# Varying an antibody against an MmcQ/YjbR family protein

The target was an MmcQ/YjbR family DNA-binding protein from Rhodanobacteraceae.

Target sequence: MVTLDRFRELAMQLPQAEEVDHFGTPSFRVRGKIFAQFSRRDDRAIFKFSLDELDVLRMSADDLFEPDPSWGKHGWTHVRIAAMEEVWVNQLLRDAWRRVTPKKLHLELESGT

Starting antibody Fv, numbered sequentially along each chain: VH: QVQLVQSGAEVKKPGASVKVSCKASGYLFLARKIHWVRQAPGQGLEWVGWIMPLFDITFYAQKFRGRVTMTRDTSISTAYMELSRLRSDDTAVYYCARGNRRRGQISEWFDPWGRGTLVTVSS VL: QAVLTQPPSVSGAPGQRVTISCTGSSSNIGAGNNVHWYQQLPGTAPKLLIYENNKRPSGVPDRFSGSKSGTSASLAITGLQAEDEADYYCQSYDSSTSSEVFGGGTQLTVL

Predicted structure:
């Protein structure tokens, strides 16, 4: 089970991660690109997935993944982190960070955390 | 209907490895965890770990870390559990089971279960 | 030993009521984590009996019921029948180990 405070800690462990306000909620960015953010609902956070990944995740019967009403068509998805294991949430954060970073930077992630 | 079909019984010597398969059908294999649970003869159920097939994420019970590896082949909807450096006390029936959960709860229930794979480790 | 504690055996006569306890701790049942129950007939795989503390899957008779309170859970079987003779396991999640955990199992004998 992952709280928003723990989520922040995990996000900020990623190379070059910065916390920046996004219209009143914390967002997590690398080189200006958002890879995750808090949801207005305090039991979940927002990640970007590929559309193929989102199609699979939406077929989950456990309702952990909810596409954003406005930005879901671009892969932005509310994830119920409060109901998930930390190892899963951490991997989702690492994957989201990889999607917005150049491949050269990915080596820093593989050797570290 | 949802089914998990496991590979057949195995007999191994101490120090060897075993790899058990679990083929899923009747649901979207990628979307749910596969859990592995074992039961030694006359003993209770013991949770081994899980794999989340979409992301190839695994988590193992502390007792098995360093000896167990869970993998999957998404093209054939099949999960695998490999246990290495086998000992006689690894003799058990090994079950796979589909994990299920609801919003707000991390505790998963297991339904369905495979029929089990007997692994016998003897010298 | 098992993280969740169950009595090793219980018995009852046909038509009677039996209960099977499942005692956990503050890191599992006491953390608010759901409890699930399985029936294992001799020589078979476990079968889901109760999920989310008190819910029955389709095909499970209503004489099986579950409850949870504090750090413990209970399975009740009323109108006991010969085919209820089996092993019963509780299961939950332990937050301290991030692991699914089982009870030690309870052998039910129908007299």
């Amino acid at each position: 089970m992952v709280t928003l405070d723990r989520f922040r800690e995990l996000a900020m462990q990623l190379p070059q991660a910065e916390e920046v306000d996004h219209f009143g909620t914390p967002s997590f960015r690398v080189r200006g690109k958002i890879f995750a953010q808090f949801s207005r609902r305090d039991d979940r956070a927002i990640f970007k997935f590929s559309l193929d990944e989102l199609d699979v995740l939406r077929m989950s019967a456990d309702d952990l993944f909810e596409p954003d009403p406005s930005w879901g068509k671009h892969g932005w998805t509310h994830v119920r982190i409060a109901a998930m294991e930390e190892v899963w949430v951490n991997q989702l954060l690492r994957d989201a960070w990889r999607r917005v970073t150049p491949k050269k930077l990915h080596l820093e992630l593989e050797s570290g955390t | 209907q949802v089914q998990l079909v496991q590979s057949g019984a195995e007999v191994k010597k101490p120090g060897a490895s075993v790899k058990v398969s679990c083929k899923a059908s009747g649901y979207l294999f990628l979307a749910r965890k596969i859990h592995w649970v074992r039961q030694a003869p006359g003993q209770g159920l013991e949770w081994v770990g899980w794999i989340m097939p979409l992301f190839d994420i695994t988590f193992y019970a502390q007792k098995f870390r360093g000896r167990v590896t869970m993998t999957r082949d998404t093209s054939i909807s099949t999960a695998y559990m490999e246990l290495s450096r086998l000992r006689s006390d690894d003799t058990a029936v090994y079950y796979c089971a589909r994990g299920n959960r609801r919003r707000g709860q991390i505790s998963e229930w297991f339904d369905p279960w495979g029929r089990g794979t007997l692994v016998t480790v003897s010298s | 030993q098992a993280v969740l504690t169950q009595p090793p055996s219980v018995s009852g006569a046909p038509g009677q009521r039996v209960t099977i306890s499942c005692t956990g701790s503050s890191s599992n049942i006491g953390a608010g984590n759901n409890v699930h129950w399985y029936q294992q007939l001799p020589g078979t795989a476990p079968k889901l009996l109760i999920y989310e503390n008190n819910k029955r899957p389709s095909g499970v008779p209503d004489r099986f019921s579950g409850s949870k309170s504090g750090t413990s859970a209970s399975l009740a079987i009323t109108g006991l029948q010969a085919e209820d003779e089996a092993d019963y396991y509780c299961q939950s999640y332990d937050s301290s180990t991030s692991s699914e955990v089982f009870g030690g199992g309870t052998q039910l004998t129908v007299l």

All structures and outcomes described here were computed with a structural model, so they are plausible predictions that no measurement has confirmed.

## 1. Heavy R101L and I106P

Pairing R101L with I106P in heavy CDR3 gave a large predicted loss. In the parent, heavy R101 formed a salt bridge with target E85, hydrogen-bonded to the backbone of target A83 and lay against target D62 and L64. Heavy I106 nestled among target M1, A83, M84 and E85. The mutant could not be placed reliably. Leucine lacks arginine's polar tip and proline constrains the backbone, so either could have been responsible.

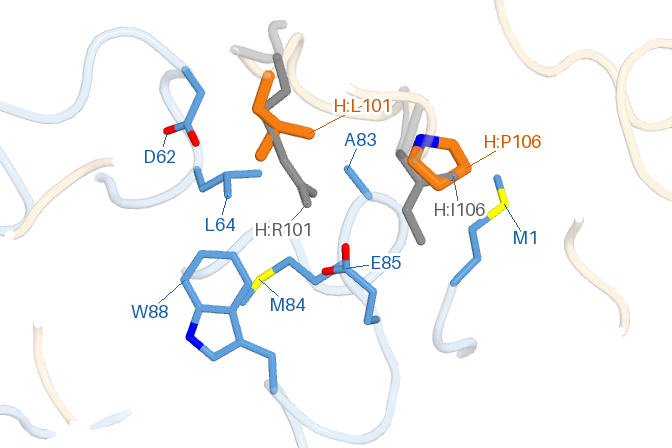
Heavy R101L and I106P overlaid on the parent's pose near target L64, A83 and E85, with old side chains gray, new ones orange and target residues blue. These views use one predicted model apiece and draw its polar contacts as dashes; a bond that most other predictions lack is treated as absent in the text.

## 2. Heavy R101V

Heavy R101V alone came out far behind in the prediction, with no dependable binding pose. Valine is short and nonpolar, so the loss probably reflected its inability to replace arginine's bonds to target A83 and E85.

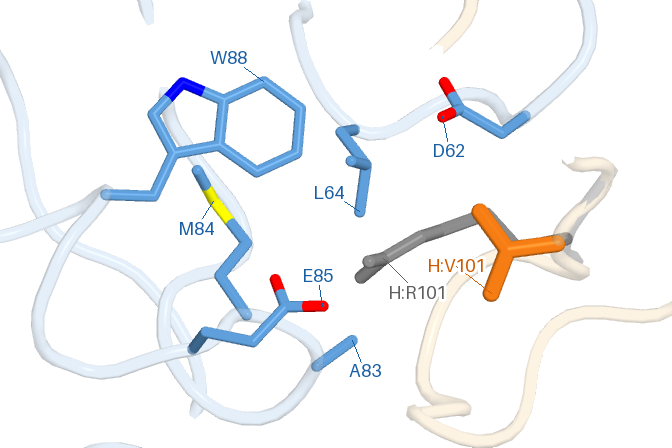
Heavy R101V overlaid on the parent's pose near target D62, L64, A83 and E85.

## 3. Heavy I106R

Heavy I106R was predicted to diminish binding sharply. The model found no convincing arrangement for the complex. Although target E85 offered an opposite charge nearby, the patch around target M1 and M84 apparently suited compact, hydrophobic isoleucine better.

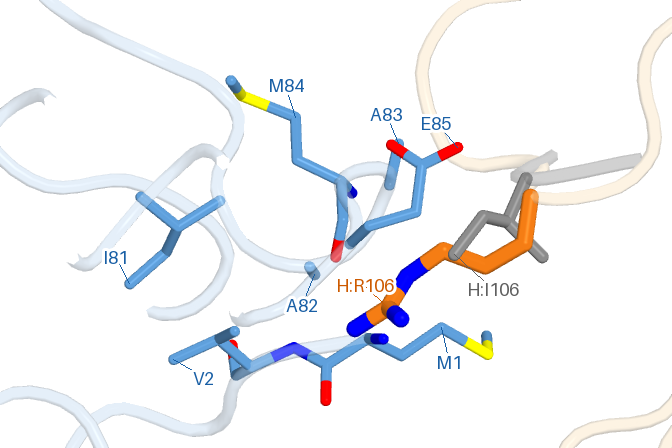
Heavy I106R overlaid on the parent's pose near target M1, A83, M84 and E85.

## 4. Heavy I106L

The heavy I106L mutant greatly underperformed in silico, and its placement was uncertain. Leucine matches isoleucine in size and is similarly hydrophobic, but branches farther from the backbone. This suggested that shape mattered beside target M1 and E85, either for packing or for the conformation of heavy CDR3.

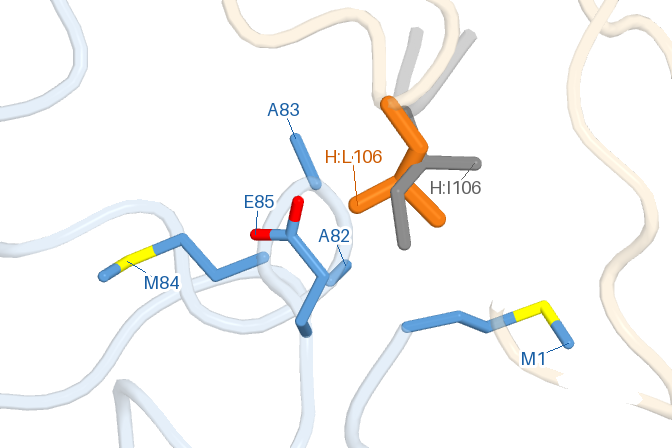
Heavy I106L beside target M1, A83, M84 and E85.

## 5. Heavy R101K and I106K

A large predicted loss followed from heavy R101K with I106K, and no trustworthy pose emerged. Lysine kept the charge at heavy position 101 but lacked arginine's broad hydrogen-bonding group, while at 106 it put a charge in place of a nonpolar contact. The two effects could not be separated.

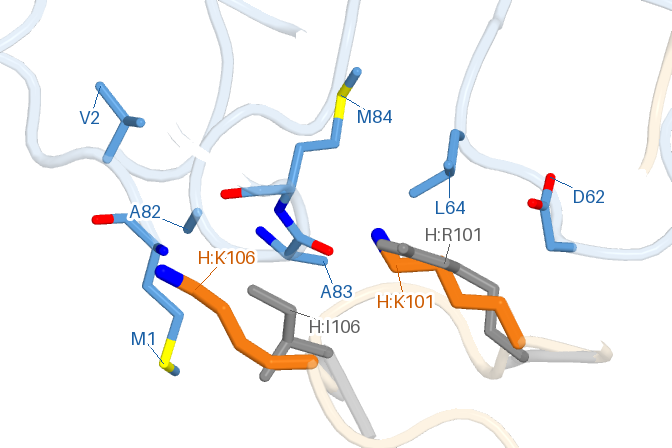
Heavy R101K and I106K overlaid on the parent's pose near target M1, D62, L64 and A83.

## 6. Heavy L28K

L28K, in heavy CDR1, came out level in the prediction, so the starting antibody remained the parent. Lysine touched target V56 and M59 just as leucine had, its hydrocarbon stem presumably standing in against this helix.

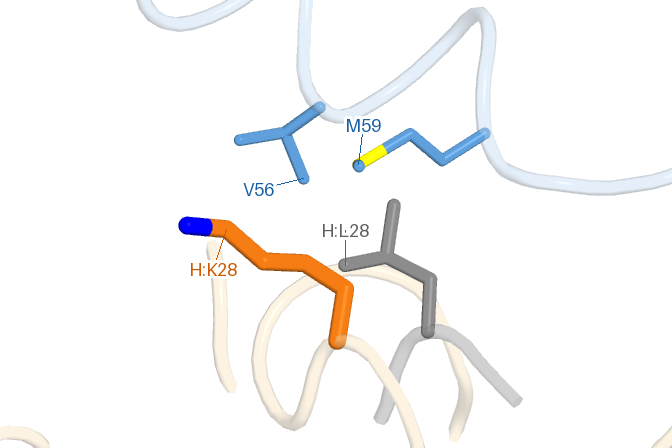
Heavy L28K beside target V56 and M59.

## 7. Heavy R32Y and F55Y

R32Y in heavy CDR1 and F55Y in heavy CDR2 together produced a predicted gain, and this mutant became the parent. Heavy R32 had only grazed target A61, whereas Y32 rested on target S60. Heavy F55 had contacted target F49, E53, L57 and L92. Tyrosine there traded target F49 for Q91 and added a hydrogen bond to target E53, a plausible benefit of putting a hydroxyl on a ring between leucines and an acid.

Elsewhere, heavy A31 met target M59, and heavy I57 replaced heavy F59 against target V87. Heavy L30 left target V56, and heavy I106 left target M84. Neither substitution could be credited alone.

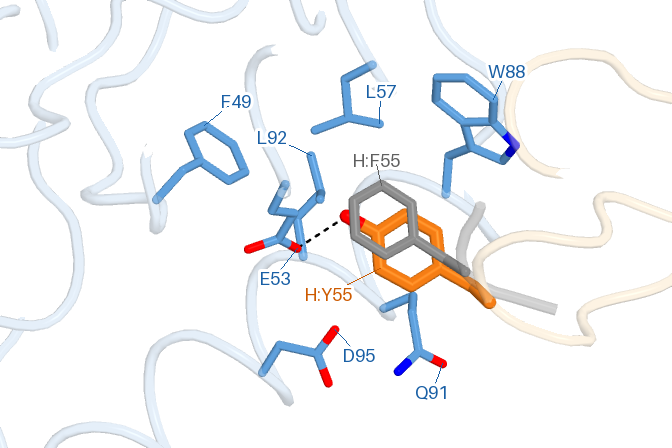
Heavy F55Y among target F49, E53, L57, Q91 and L92.

## 8. Heavy Y32N and Y55E

With heavy Y32N and Y55E, the mutant fell far behind its parent in the prediction and had no well-defined pose. It gave up one ring against target S60 and another against target L57 and L92. Glutamate may also have repelled target E53, which had accepted the tyrosine's hydrogen bond.

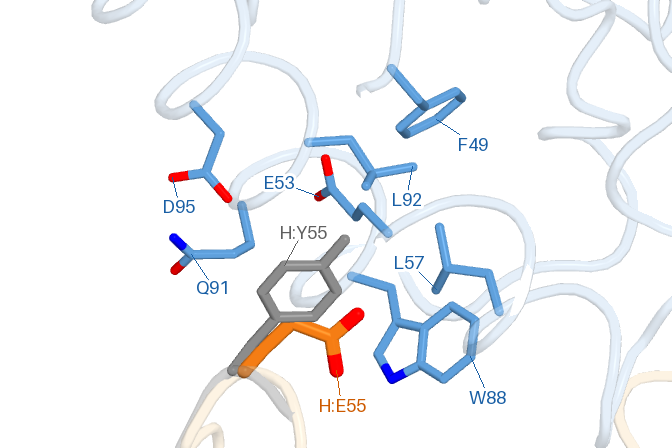
Heavy Y55E overlaid on the parent's pose near target E53, L57, Q91 and L92.

## 9. Heavy I106Q

Heavy I106Q brought a large predicted loss. Glutamine kept isoleucine's contact with target M1 and hydrogen-bonded to the backbone of target A83, but no longer lay against target E85. Meanwhile heavy R101 lost its own bond to target A83 and its salt bridge to target E85, bonding instead to the backbone of target S60. Heavy W50 also lost target V87.

New contacts of heavy Y32 with target M59 and heavy Y55 with target W88 did not compensate. Glutamine may have displaced the arginine, illustrating how one new hydrogen bond can cost existing ones.

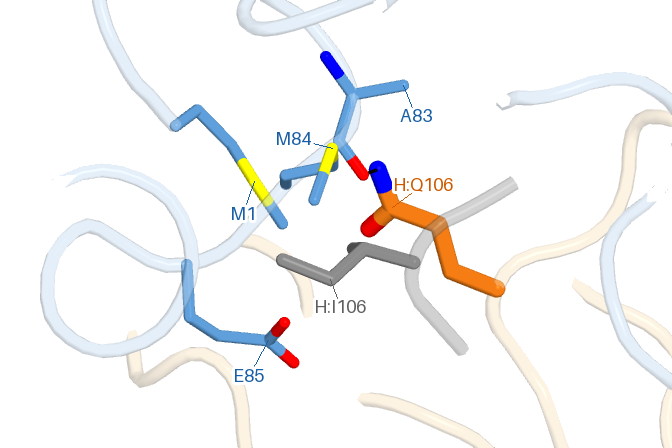
Heavy I106Q beside target M1, A83, M84 and E85.

## 10. Heavy G104N

G104N in heavy CDR3 was predicted to boost binding and was carried forward. Glycine had made a backbone hydrogen bond to target D63. Asparagine instead leaned against target R80 and hydrogen-bonded to it, while heavy Y55 gained contact with target W88. An amide can accept hydrogen bonds from arginine, so reaching this additional partner probably helped.

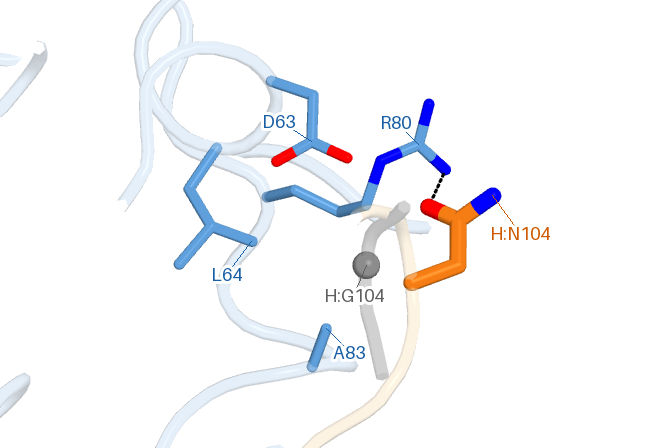
Heavy G104N near target D63, L64, R80 and A83.

## 11. Heavy I106K

Against the updated parent, heavy I106K underperformed by a wide margin in silico. No reliable pose was found. Like arginine, long and charged lysine seemed a poor replacement for isoleucine's fit against target M1 and E85.

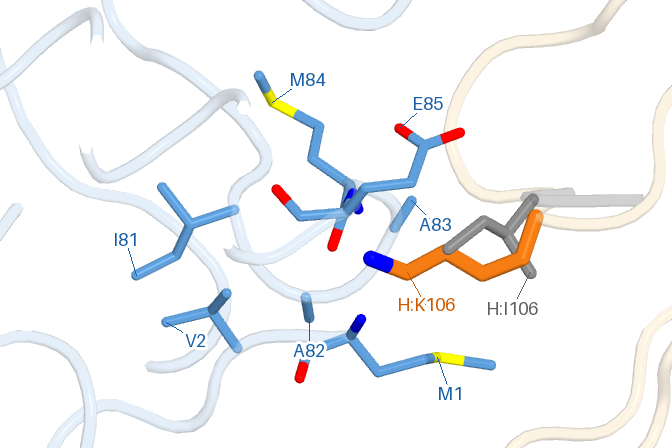
Heavy I106K overlaid on the parent's pose near target M1, A83, M84 and E85.

## 12. Light N33D

N33D in light CDR1 left predicted binding essentially unchanged and was not retained. Neither residue touched the target consistently, which likely explained why the added charge mattered so little.

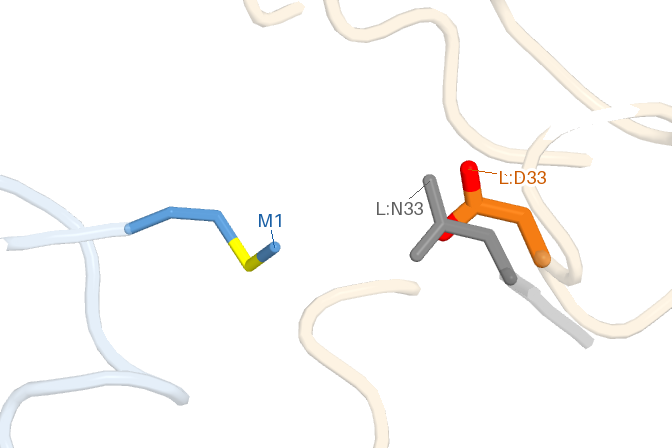
Light N33D shown with target M1.

## 13. Heavy Y32H and K33A

Combining heavy Y32H with K33A led to a steep predicted loss and an unresolved binding pose. In the parent, heavy Y32 sat on target S60 and heavy K33 formed a salt bridge with target E85. Alanine cannot make that bridge, although the smaller histidine ring may also have contributed.

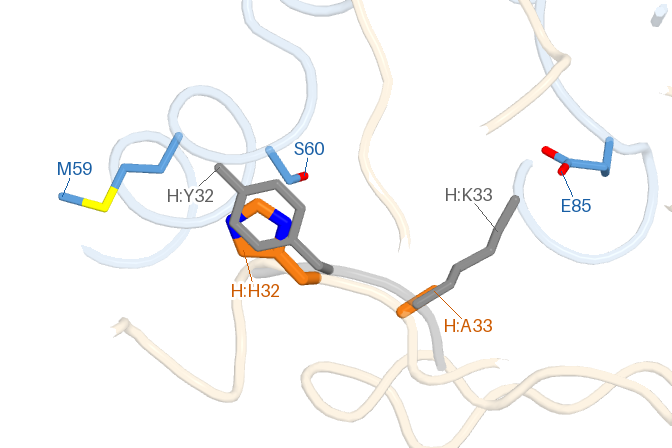
Heavy Y32H and K33A near target M59, S60 and E85.

## 14. Heavy K33R and M52W

The mutant carrying heavy K33R and M52W came out behind in the prediction. Arginine preserved the salt bridge to target E85, and tryptophan, in heavy CDR2, added target L57 to methionine's contact with target W88. However, packing was lost between heavy W50 and target E85, heavy Y55 and target E53, and heavy I57 and target W88. The bulkier pair may have crowded its neighbors.

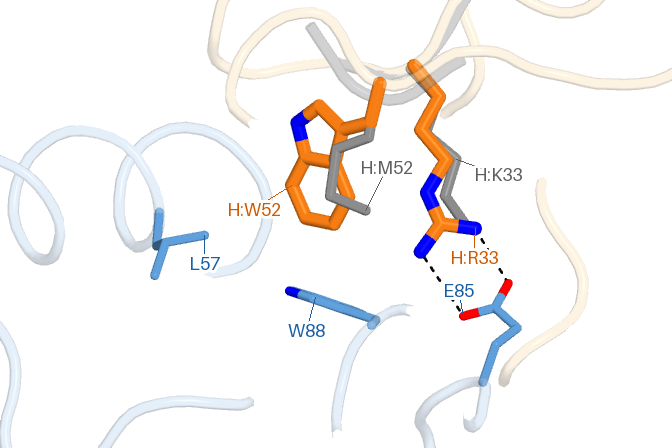
Heavy K33R and M52W near target L57, E85 and W88.

## 15. Heavy A31S and I106L

Heavy A31S with I106L underperformed in silico. Serine kept alanine's contact with target M59 and its backbone hydrogen bond to target S60, adding a bond to the backbone of target V56. Leucine touched target A83 and M84 as well as M1 and E85. Yet heavy N104 lost its hold on target R80, perhaps because the changed branching at heavy position 106 shifted the loop. Serine's own effect remained unknown.

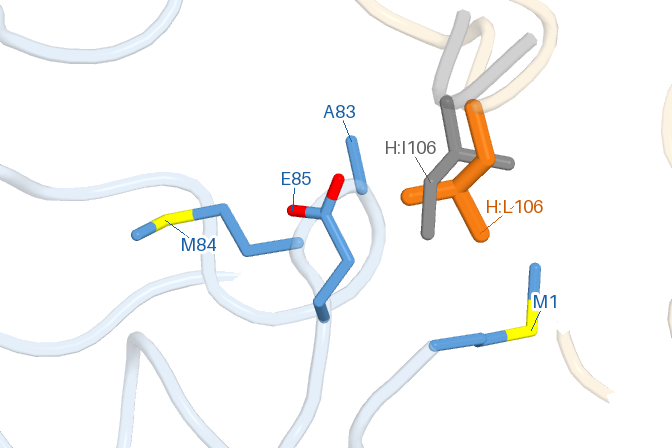
Heavy I106L beside target M1, A83, M84 and E85.

## 16. Heavy K33N

Heavy K33N was predicted to diminish binding, so the parent stood. Short, neutral asparagine gave up the salt bridge to target E85 and found no lasting contact, while heavy R103 came close to the similarly charged target R80. This single substitution supported a role for positive charge at heavy position 33.

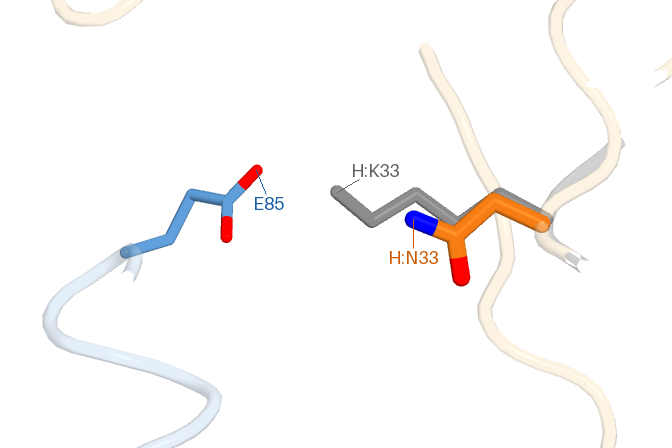
Heavy K33N shown with target E85.

## 17. Heavy L28K

Tried on the parent carrying heavy Y32, Y55 and N104, heavy L28K came out ahead in the prediction and was kept. Leucine had touched target V56 and M59, whereas lysine touched only M59, so the contacts did not explain the gain. The same substitution had been neutral earlier, suggesting that its value depended on the surrounding sequence.

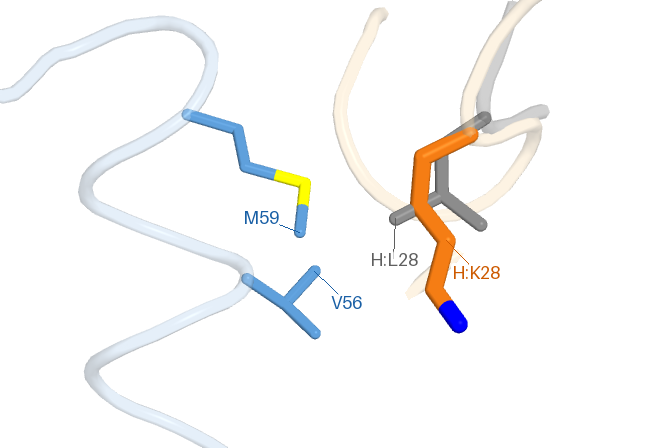
Heavy L28K beside target V56 and M59.

## The resulting antibody

The best design carried heavy L28K, R32Y, F55Y and G104N, with the light chain unchanged. It far outperformed the starting antibody in silico, and its interface was modelled with confidence.

Final sequence: VH: QVQLVQSGAEVKKPGASVKVSCKASGYKFLAYKIHWVRQAPGQGLEWVGWIMPLYDITFYAQKFRGRVTMTRDTSISTAYMELSRLRSDDTAVYYCARGNRRRNQISEWFDPWGRGTLVTVSS VL: QAVLTQPPSVSGAPGQRVTISCTGSSSNIGAGNNVHWYQQLPGTAPKLLIYENNKRPSGVPDRFSGSKSGTSASLAITGLQAEDEADYYCQSYDSSTSSEVFGGGTQLTVL

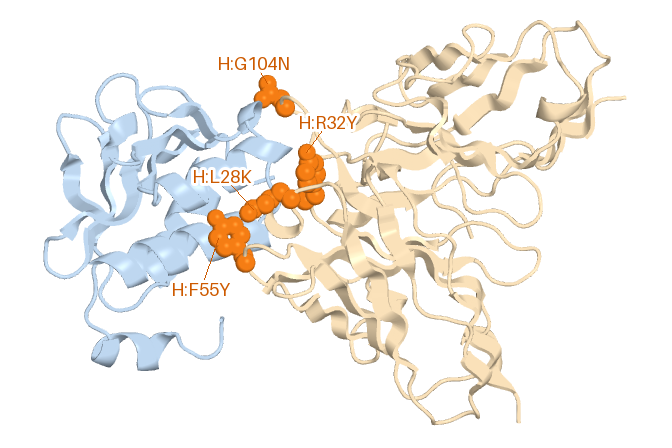
The final complex, with the target pale blue, the antibody pale orange and the side chains that differ from the start as orange spheres.

## What this target wants from a binder

The predictions favored a heavy-chain interface built on hydrophobic packing, with heavy W50, M52, L54, Y55 and I57 covering the target's helical residues V56, L57, V87, W88 and L92. Tyrosines at heavy 32 and 55 were favored as a pair, with the latter bonding to target E53.

Around that core, the model preferred lysine at heavy 33 for target E85, arginine at heavy 101 for the backbone of target A83, and asparagine at heavy 104 for target R80. Heavy 106 was best left as isoleucine, since every mutant that replaced it fell behind, even with leucine. Lysine at heavy 28 helped only in the later background.

The predictions argued against removing the positive charges at heavy 33 and 101, replacing both tyrosines with smaller polar or acidic residues, or enlarging heavy 33 and 52 together. They also favored judging each new contact by what its neighbors lost.